Changing a minibinder against Bartonella FliJ

The target was the flagellar protein FliJ from Bartonella: MPTQSQRYARLLKAQKLVKARDEAELEGTQSQRSALEDEDKFLFSLMENGSQSDLFDPMMISRRLEKNARNEAVLDNLIVKQRKTLLQSTRRCDVIDEKRKAAEDLEERKELAKMLEEYVAAKIVKDTSLG

The starting design was an 89-residue minibinder: MSEEEKNVTPEELKRKKENMREMVEFAMSSLKVDLKTRYKSVKAAVFYARNIDRGKAEEFQKLFEKAERGENPEEILEKILEKMLEFVS

Predicted starting complex, target first:
């Protein structure tokens, strides 16, 4: 039979996997958001440098920047949601860990009490047999 | 040093003003509530104006910085666009 603290440790391990998934999803979305920001900086640098080549089309750059802004808005909203999800999974890990520690403390106190009872009983048996 | 300023022709200047006019009209047609999108469209036009007239571009940049500070940003962006349209007309 697993102890109550062992049950909570198993739940904690499972919940930590959920937290890790939530962390990875947030990191992936943040990476996509950062890549758009890097592209924006590059596009503004092309505009500022005033390239006169046939490949420079300021309207195409403006349209790309607007598309990036729309995508950034979508990712920003998703990041807000993913941060809330990660916070919730983190709180669940903390609660389970607190319950695991409390169960462990209770189990230690019960084991100590049991050891003291066995010691006293053994001493009574030993004392009555000397007689 | 750059040779570009010495080689600017009236035809090249006209072409740059037409390009900027299209950018300004594009920014104006983006009249949606998404302020972030309008900031980028206006900023792009400010950056491009540097290729036409540095003094005017600095004027637009100062106005754009006021909008970024958050004082009546929609009103300021509309004023910038109106001034840019006059400049390229």

The site was a mostly helical stretch of the target, with the nonpolar Phe44, Met47, Pro58 and Met59 flanked by charged residues such as Asp40, Glu48, Glu66, Glu72 and Asp76. The binder faced it with its first two helices. All the structures and binding changes here came from computer prediction, and none was measured. Each mutant was built on the running best and compared with it.

The first mutant combined E22I and D34W. Binder Glu22 had rested against target Met59, while Asp34, in a loop, only grazed target Ala73. The pair was computed to be strongly unfavorable, and no reliable binding arrangement emerged, so the contacts could not show which change was responsible.

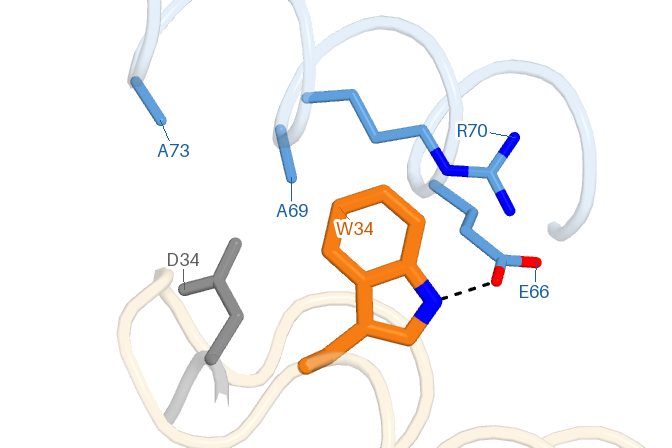
D34W near target Glu66, Ala69, Arg70 and Ala73, with the old side chain in gray, the new one in orange and target residues in blue. These views use one predicted model apiece and draw its polar contacts as dashes; the text goes by what most predictions agree on, which may be fewer bonds.

Next came K16G, N19F, M23G and K40I. Binder Lys16 had no lasting contact, Asn19 touched target Pro58, and Met23 lay against target Met47, Pro58 and Met59. Binder Lys40 formed salt bridges with target Asp40 and Glu72. This set was computed to be very unfavorable, with no dependable complex. Removing both a nonpolar side chain and a paired charge was plausibly costly, and glycines also tend to destabilize helices.

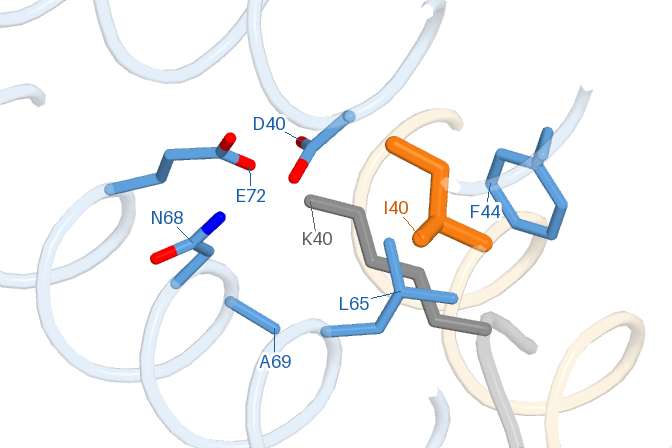
K40I among target Asp40, Phe44, Leu65 and Glu72.

D34E and R50K altered the binder's loop aspartate near target Ala73 and the arginine that paired with target Glu48. The computed effect was heavily unfavorable, and the binder could not be placed with confidence. Both changes preserved charge, and the contacts offered no explanation for so large a loss.

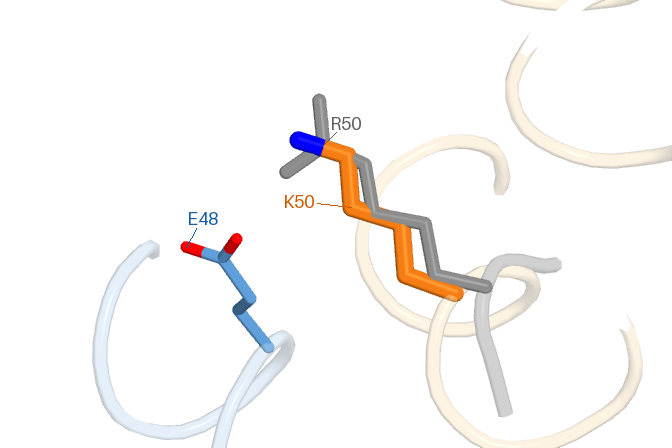
R50K beside target Glu48.

M23T and K40Y replaced the binder methionine on target Met47, Pro58 and Met59 and the lysine between target Asp40 and Glu72. This mutant was also computed to be strongly unfavorable, with no trustworthy placement. Threonine may have been too short for the nonpolar patch, and tyrosine could not supply a positive charge.

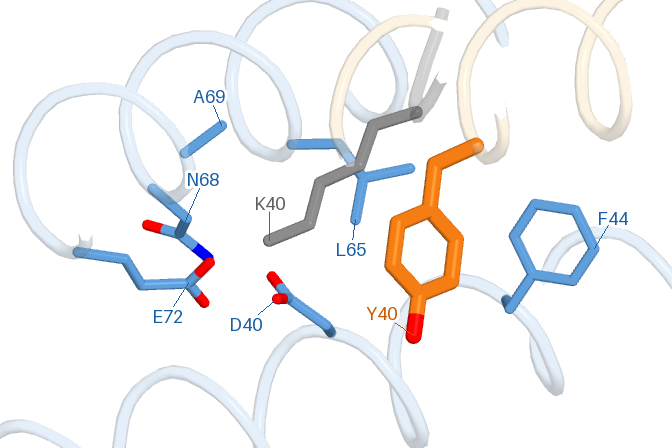
K40Y with target Asp40, Phe44, Leu65 and Glu72.

N19F was then paired with K43L. Binder Asn19 had leaned on target Pro58, and Lys43 on target Phe44. The result was computed to be unfavorable. Both new residues kept those partners, and binder Asn51 gained a hydrogen bond to the backbone of target Glu48, so the contacts did not account for the decline.

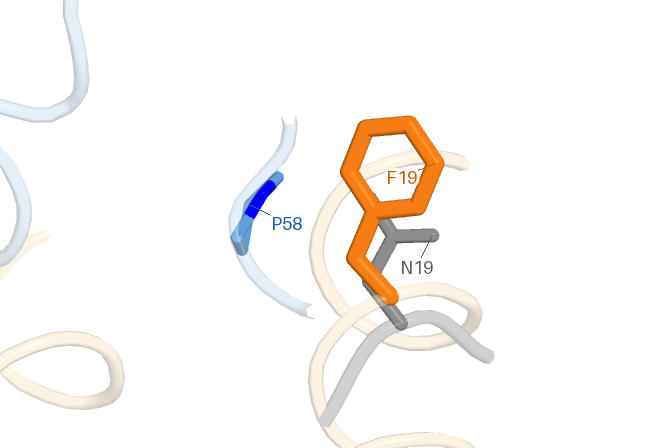
N19F next to target Pro58.

N19D and F47Y changed that same binder asparagine and the phenylalanine lying across target Phe44, Met47 and Glu48. Together they were computed to be about neutral, and the starting design remained the running best. Asp19 and Tyr47 touched the same target residues as before, suggesting that the added charge and hydroxyl were tolerated without adding much.

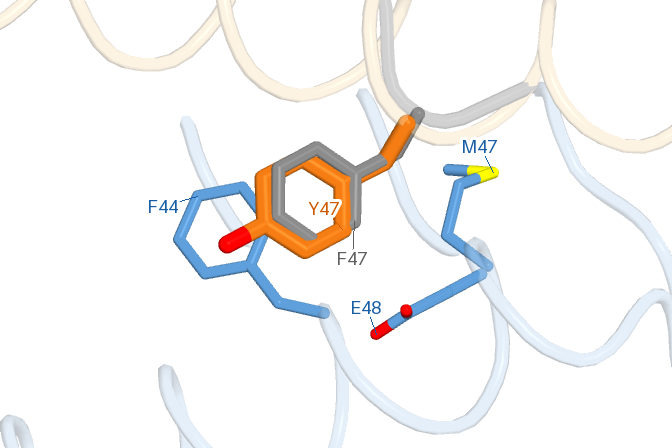
F47Y against target Phe44, Met47 and Glu48.

Another mutant carried E22D, K36H, K40R and A44L. Binder Glu22 had touched target Met59, Lys36 paired with target Asp76, and Lys40 with target Asp40 and Glu72. Binder Ala44 just brushed target Phe44, Met47, Ser62 and Leu65. The combination was computed to be highly unfavorable and gave no convincing complex. Mostly uncharged histidine would be a poor partner for an aspartate, and larger residues at 40 and 44 may have crowded the interface.

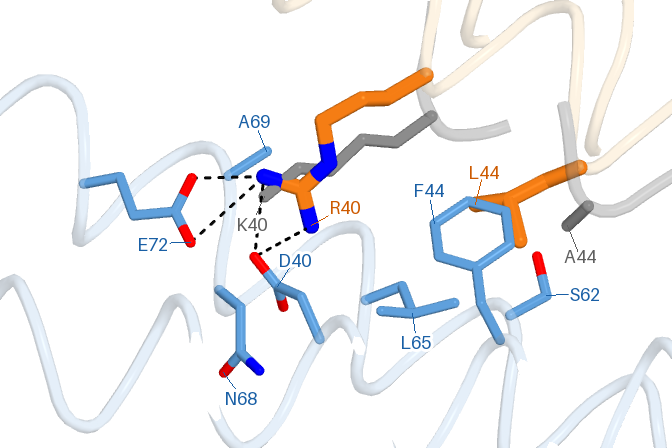
K40R and A44L near target Asp40, Phe44, Ser62, Leu65 and Glu72.

F26Y and F47L involved two binder phenylalanines, the first against target Met59, Ser62, Arg63 and Glu66, the second against target Phe44, Met47 and Glu48. The pair was computed to be favorable and became the running best. Tyr26 gave up Ser62 but hydrogen-bonded to Glu66, while Leu47 kept the old partners. Binder Ala44 now settled against target Met47, and binder Tyr48 lost target Phe56. The new hydrogen bond was an appealing explanation, although a better fit of the smaller leucine could also have helped.

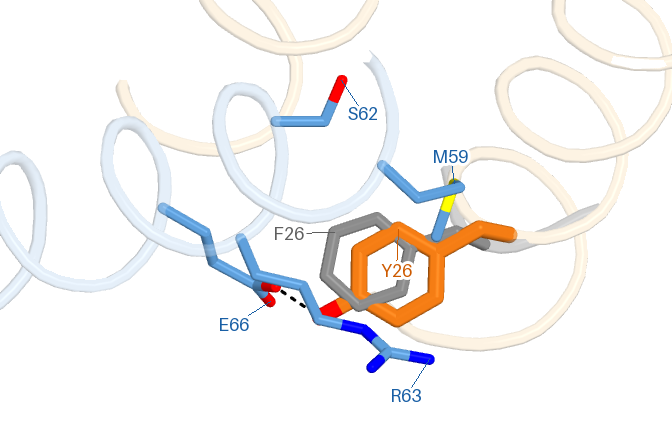
F26Y with target Met59, Ser62, Arg63 and Glu66.

On that background, E5M and D34E changed two binder loop residues with no persistent target contact. They were computed to be unfavorable. Neither replacement made steady contact either, which left the loss unexplained by the interface, though an effect on the binder's own shape was possible.

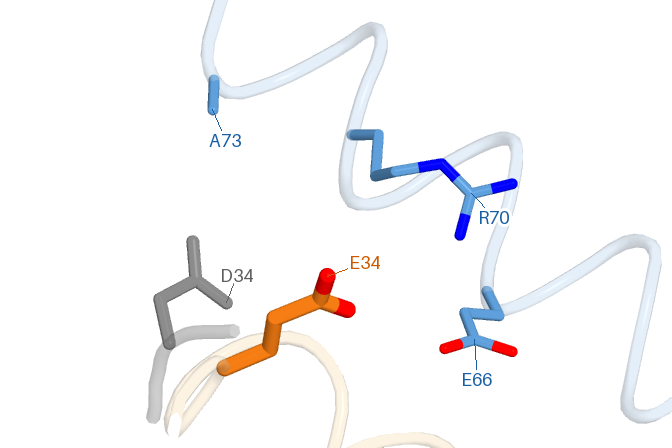
D34E near target Glu66, Arg70 and Ala73.

M23L and K36R followed. Binder Met23 had covered target Met47, Pro58 and Met59, and Lys36 had a salt bridge to target Asp76. This mutant was computed to be favorable and took over as the running best. Leu23 kept the same nonpolar partners. Arg36 held the salt bridge and also lay along target Ala69 and Ala73, despite coming near the positive target Arg33. Binder Lys40 picked up target Leu65, while Thr37 lost target Ala69. Arginine's longer reach and leucine's lower flexibility could each have contributed.

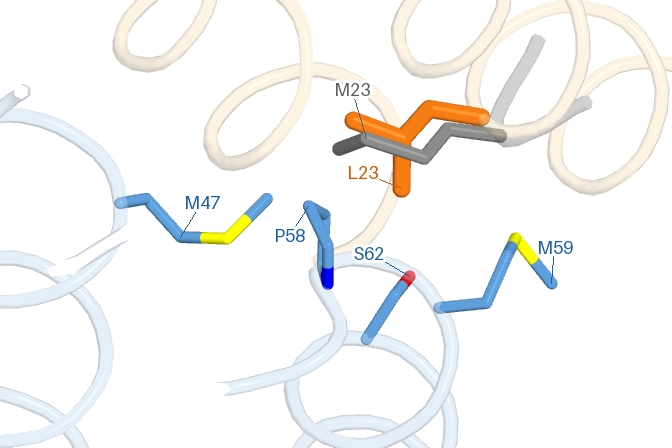
M23L against target Met47, Pro58, Met59 and Ser62.

R21K and T37V changed a binder arginine with no regular target contact and a threonine resting on target Glu66. The computed effect was essentially neutral, so neither was kept. Lys21 stayed out of contact. Val37 added target Ala69 just as binder Arg36 lost it, which may have been an even trade.

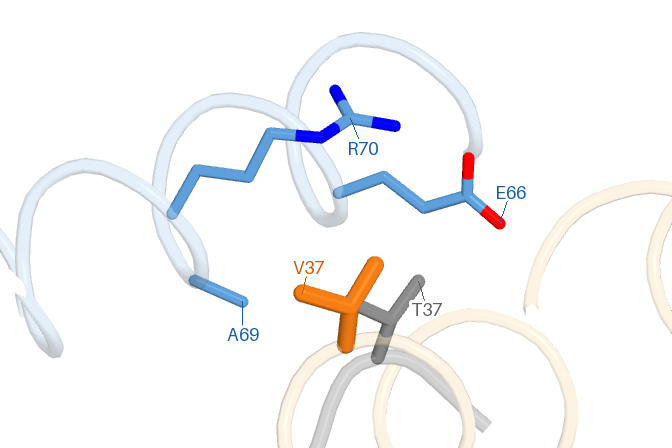
T37V beside target Glu66, Ala69 and Arg70.

K40H came with A44F. Binder Lys40 had bridged target Asp40 and Glu72 and touched target Phe44 and Leu65, while binder Ala44 sat on target Met47. The mutant was computed to be strongly unfavorable. His40 had a hydrogen bond to Asp40 in place of the salt bridges. The new phenylalanine reached further, including target Pro58, Ile61 and Leu65, but binder Leu23 lost target Met47, Arg36 lost target Ala73, and Arg50 lost its salt bridge to target Glu48. The ring may have wedged the helices apart, compounding the loss of charge.

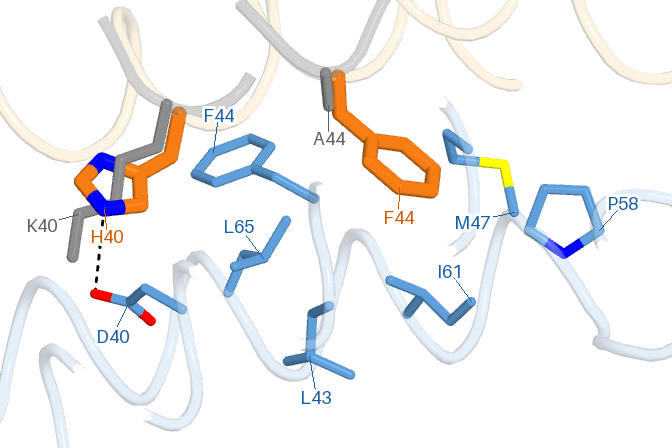
A44F and K40H among target Asp40, Phe44, Met47, Pro58, Ile61 and Leu65.

A44G and E78K removed the binder methyl group touching target Met47 and reversed a charge on the fourth helix that had no stable contact. They were computed to make little difference and were not carried forward. Gly44 only skimmed target Phe44 and Met47, binder Lys40 lost target Phe44, and Lys78 found no partner. A little empty space at position 44 seemed tolerable.

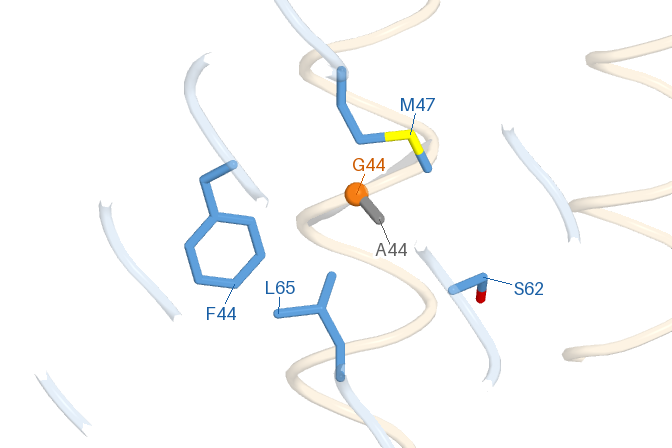
A44G near target Phe44, Met47, Ser62 and Leu65.

T37V returned with V88L. Binder Thr37 had touched target Glu66, and Val88 had no consistent contact. Again the computed outcome was roughly neutral, and the running best stood. Val37 touched only Glu66 this time and Leu88 stayed clear, suggesting that the threonine hydroxyl mattered little.

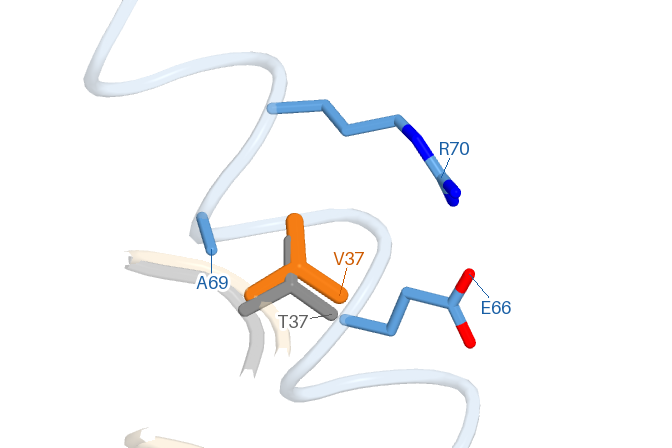
T37V with target Glu66, Ala69 and Arg70.

A44L and R50K replaced the binder alanine on target Met47 and the arginine paired with target Glu48. These changes were computed to be unfavorable. Leu44 spread onto target Phe44, Ile61, Ser62 and Leu65, and Lys50 kept the salt bridge. Binder Asn51 traded its hydrogen bond to the backbone of target Gly50 for one to target Ser51. Added bulk may have shifted the helix, but R50K had also appeared in an earlier unfavorable mutant, so the blame could not be assigned.

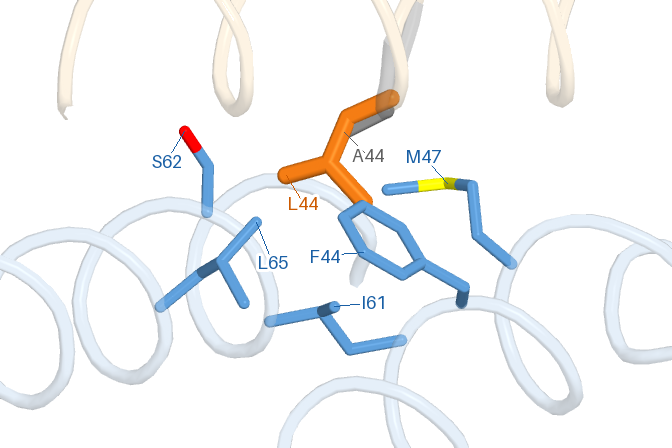
A44L among target Phe44, Met47, Ile61, Ser62 and Leu65.

A44T was combined with Y48R. Both original binder residues had touched target Met47, and Tyr48 also covered target Pro58. The computed result was very unfavorable. Thr44 added target Ser62, but Arg48 lost Pro58, as did binder Asn19, and binder Asn51 lost its hydrogen bonds to the target backbone. A charged side chain probably suited this nonpolar patch poorly, and the branched threonine may have added strain.

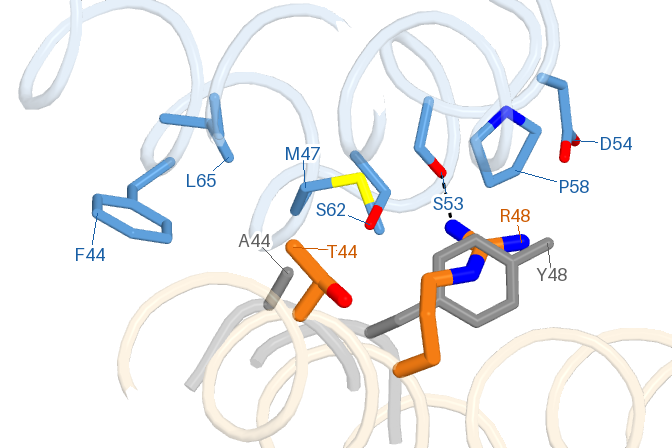
A44T and Y48R near target Phe44, Met47, Asp54, Pro58 and Ser62.

Y48L and N51W changed the binder tyrosine on target Met47 and Pro58 and the asparagine bonded to the backbone of target Met47 and Gly50. This pair was computed to be unfavorable. Leu48 exchanged Pro58 for target Phe56, and Trp51 hydrogen-bonded to target Ser51 and the Glu48 backbone. Binder Lys16 gained a hydrogen bond to the target backbone and Arg36 a salt bridge to target Glu72, but Leu23 came away from target Met47 and Pro58. The new polar contacts apparently did not make up for the loosened nonpolar center.

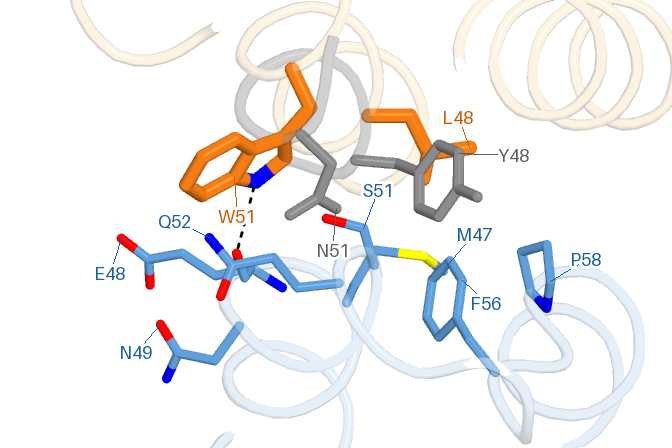
N51W and Y48L with target Met47, Glu48, Ser51, Gln52, Phe56 and Pro58.

S30K, D34P, T37V and S41L were made together. In the running best, binder Ser30 and Asp34 had no steady contact, Thr37 touched target Glu66, and Ser41 hardly reached target Ser62. The set was computed to be favorable and became the running best. Lys30 formed a salt bridge with Glu66, though near the positive target Arg70. Val37 touched Glu66 and target Ala69, Leu41 rested on Ser62, and Pro34 remained out of contact. Binder Glu22 lost target Met59. Since T37V had twice been in neutral mutants, the gain more likely came from the salt bridge, the leucine or a stiffer loop, though none was isolated.

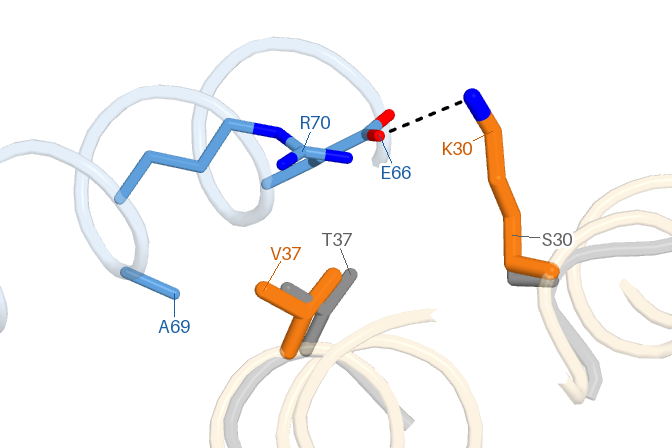
T37V and S30K beside target Glu66, Ala69 and Arg70.

That mutant was the best overall, carrying M23L, F26Y, S30K, D34P, K36R, T37V, S41L and F47L. It had a confidently modelled interface and was computed to be far more favorable than the start. Its sequence was: MSEEEKNVTPEELKRKKENMRELVEYAMSKLKVPLRVRYKLVKAAVLYARNIDRGKAEEFQKLFEKAERGENPEEILEKILEKMLEFVS

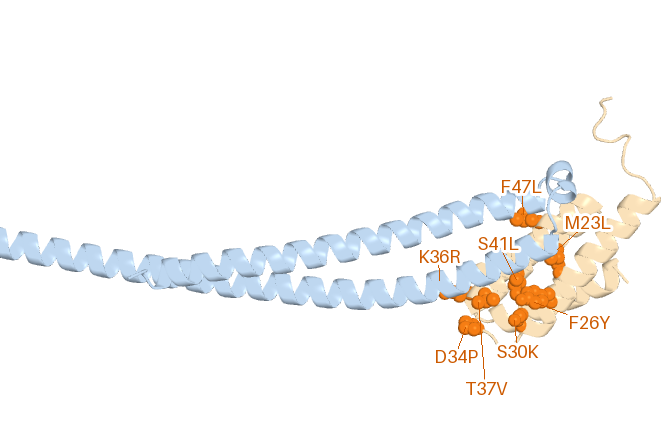
The whole final complex, with the target in pale blue, the binder in pale orange and side chains that differ from the start as orange spheres.

The predictions favored a close-fitting nonpolar center, with binder Leu23 and Tyr48 over target Met47 and Pro58, Leu47 against target Phe44, and Leu41 on target Ser62. Binder position 44 did best small, as alanine or glycine. Tyr26 combined a ring against target Met59 with a hydroxyl for target Glu66, and Asn51 supplied hydrogen bonds to the target backbone.

Around that center, the predictions favored positive binder residues facing the target's acids: Lys30 with Glu66, Arg36 with Asp76, Lys40 with Asp40 and Glu72, Arg50 with Glu48, and Arg15 with Asp54. Every mutant that replaced Lys40, even with arginine, was computed to be strongly unfavorable, although it was never changed alone.

With the same caution about combined changes, the predictions argued against shrinking binder position 23 to glycine or threonine, enlarging 44, replacing Tyr48 or Asn51, and putting glutamate or tryptophan at 34. Extra contacts did not pay off when they came at the expense of the fit over target Met47 and Pro58.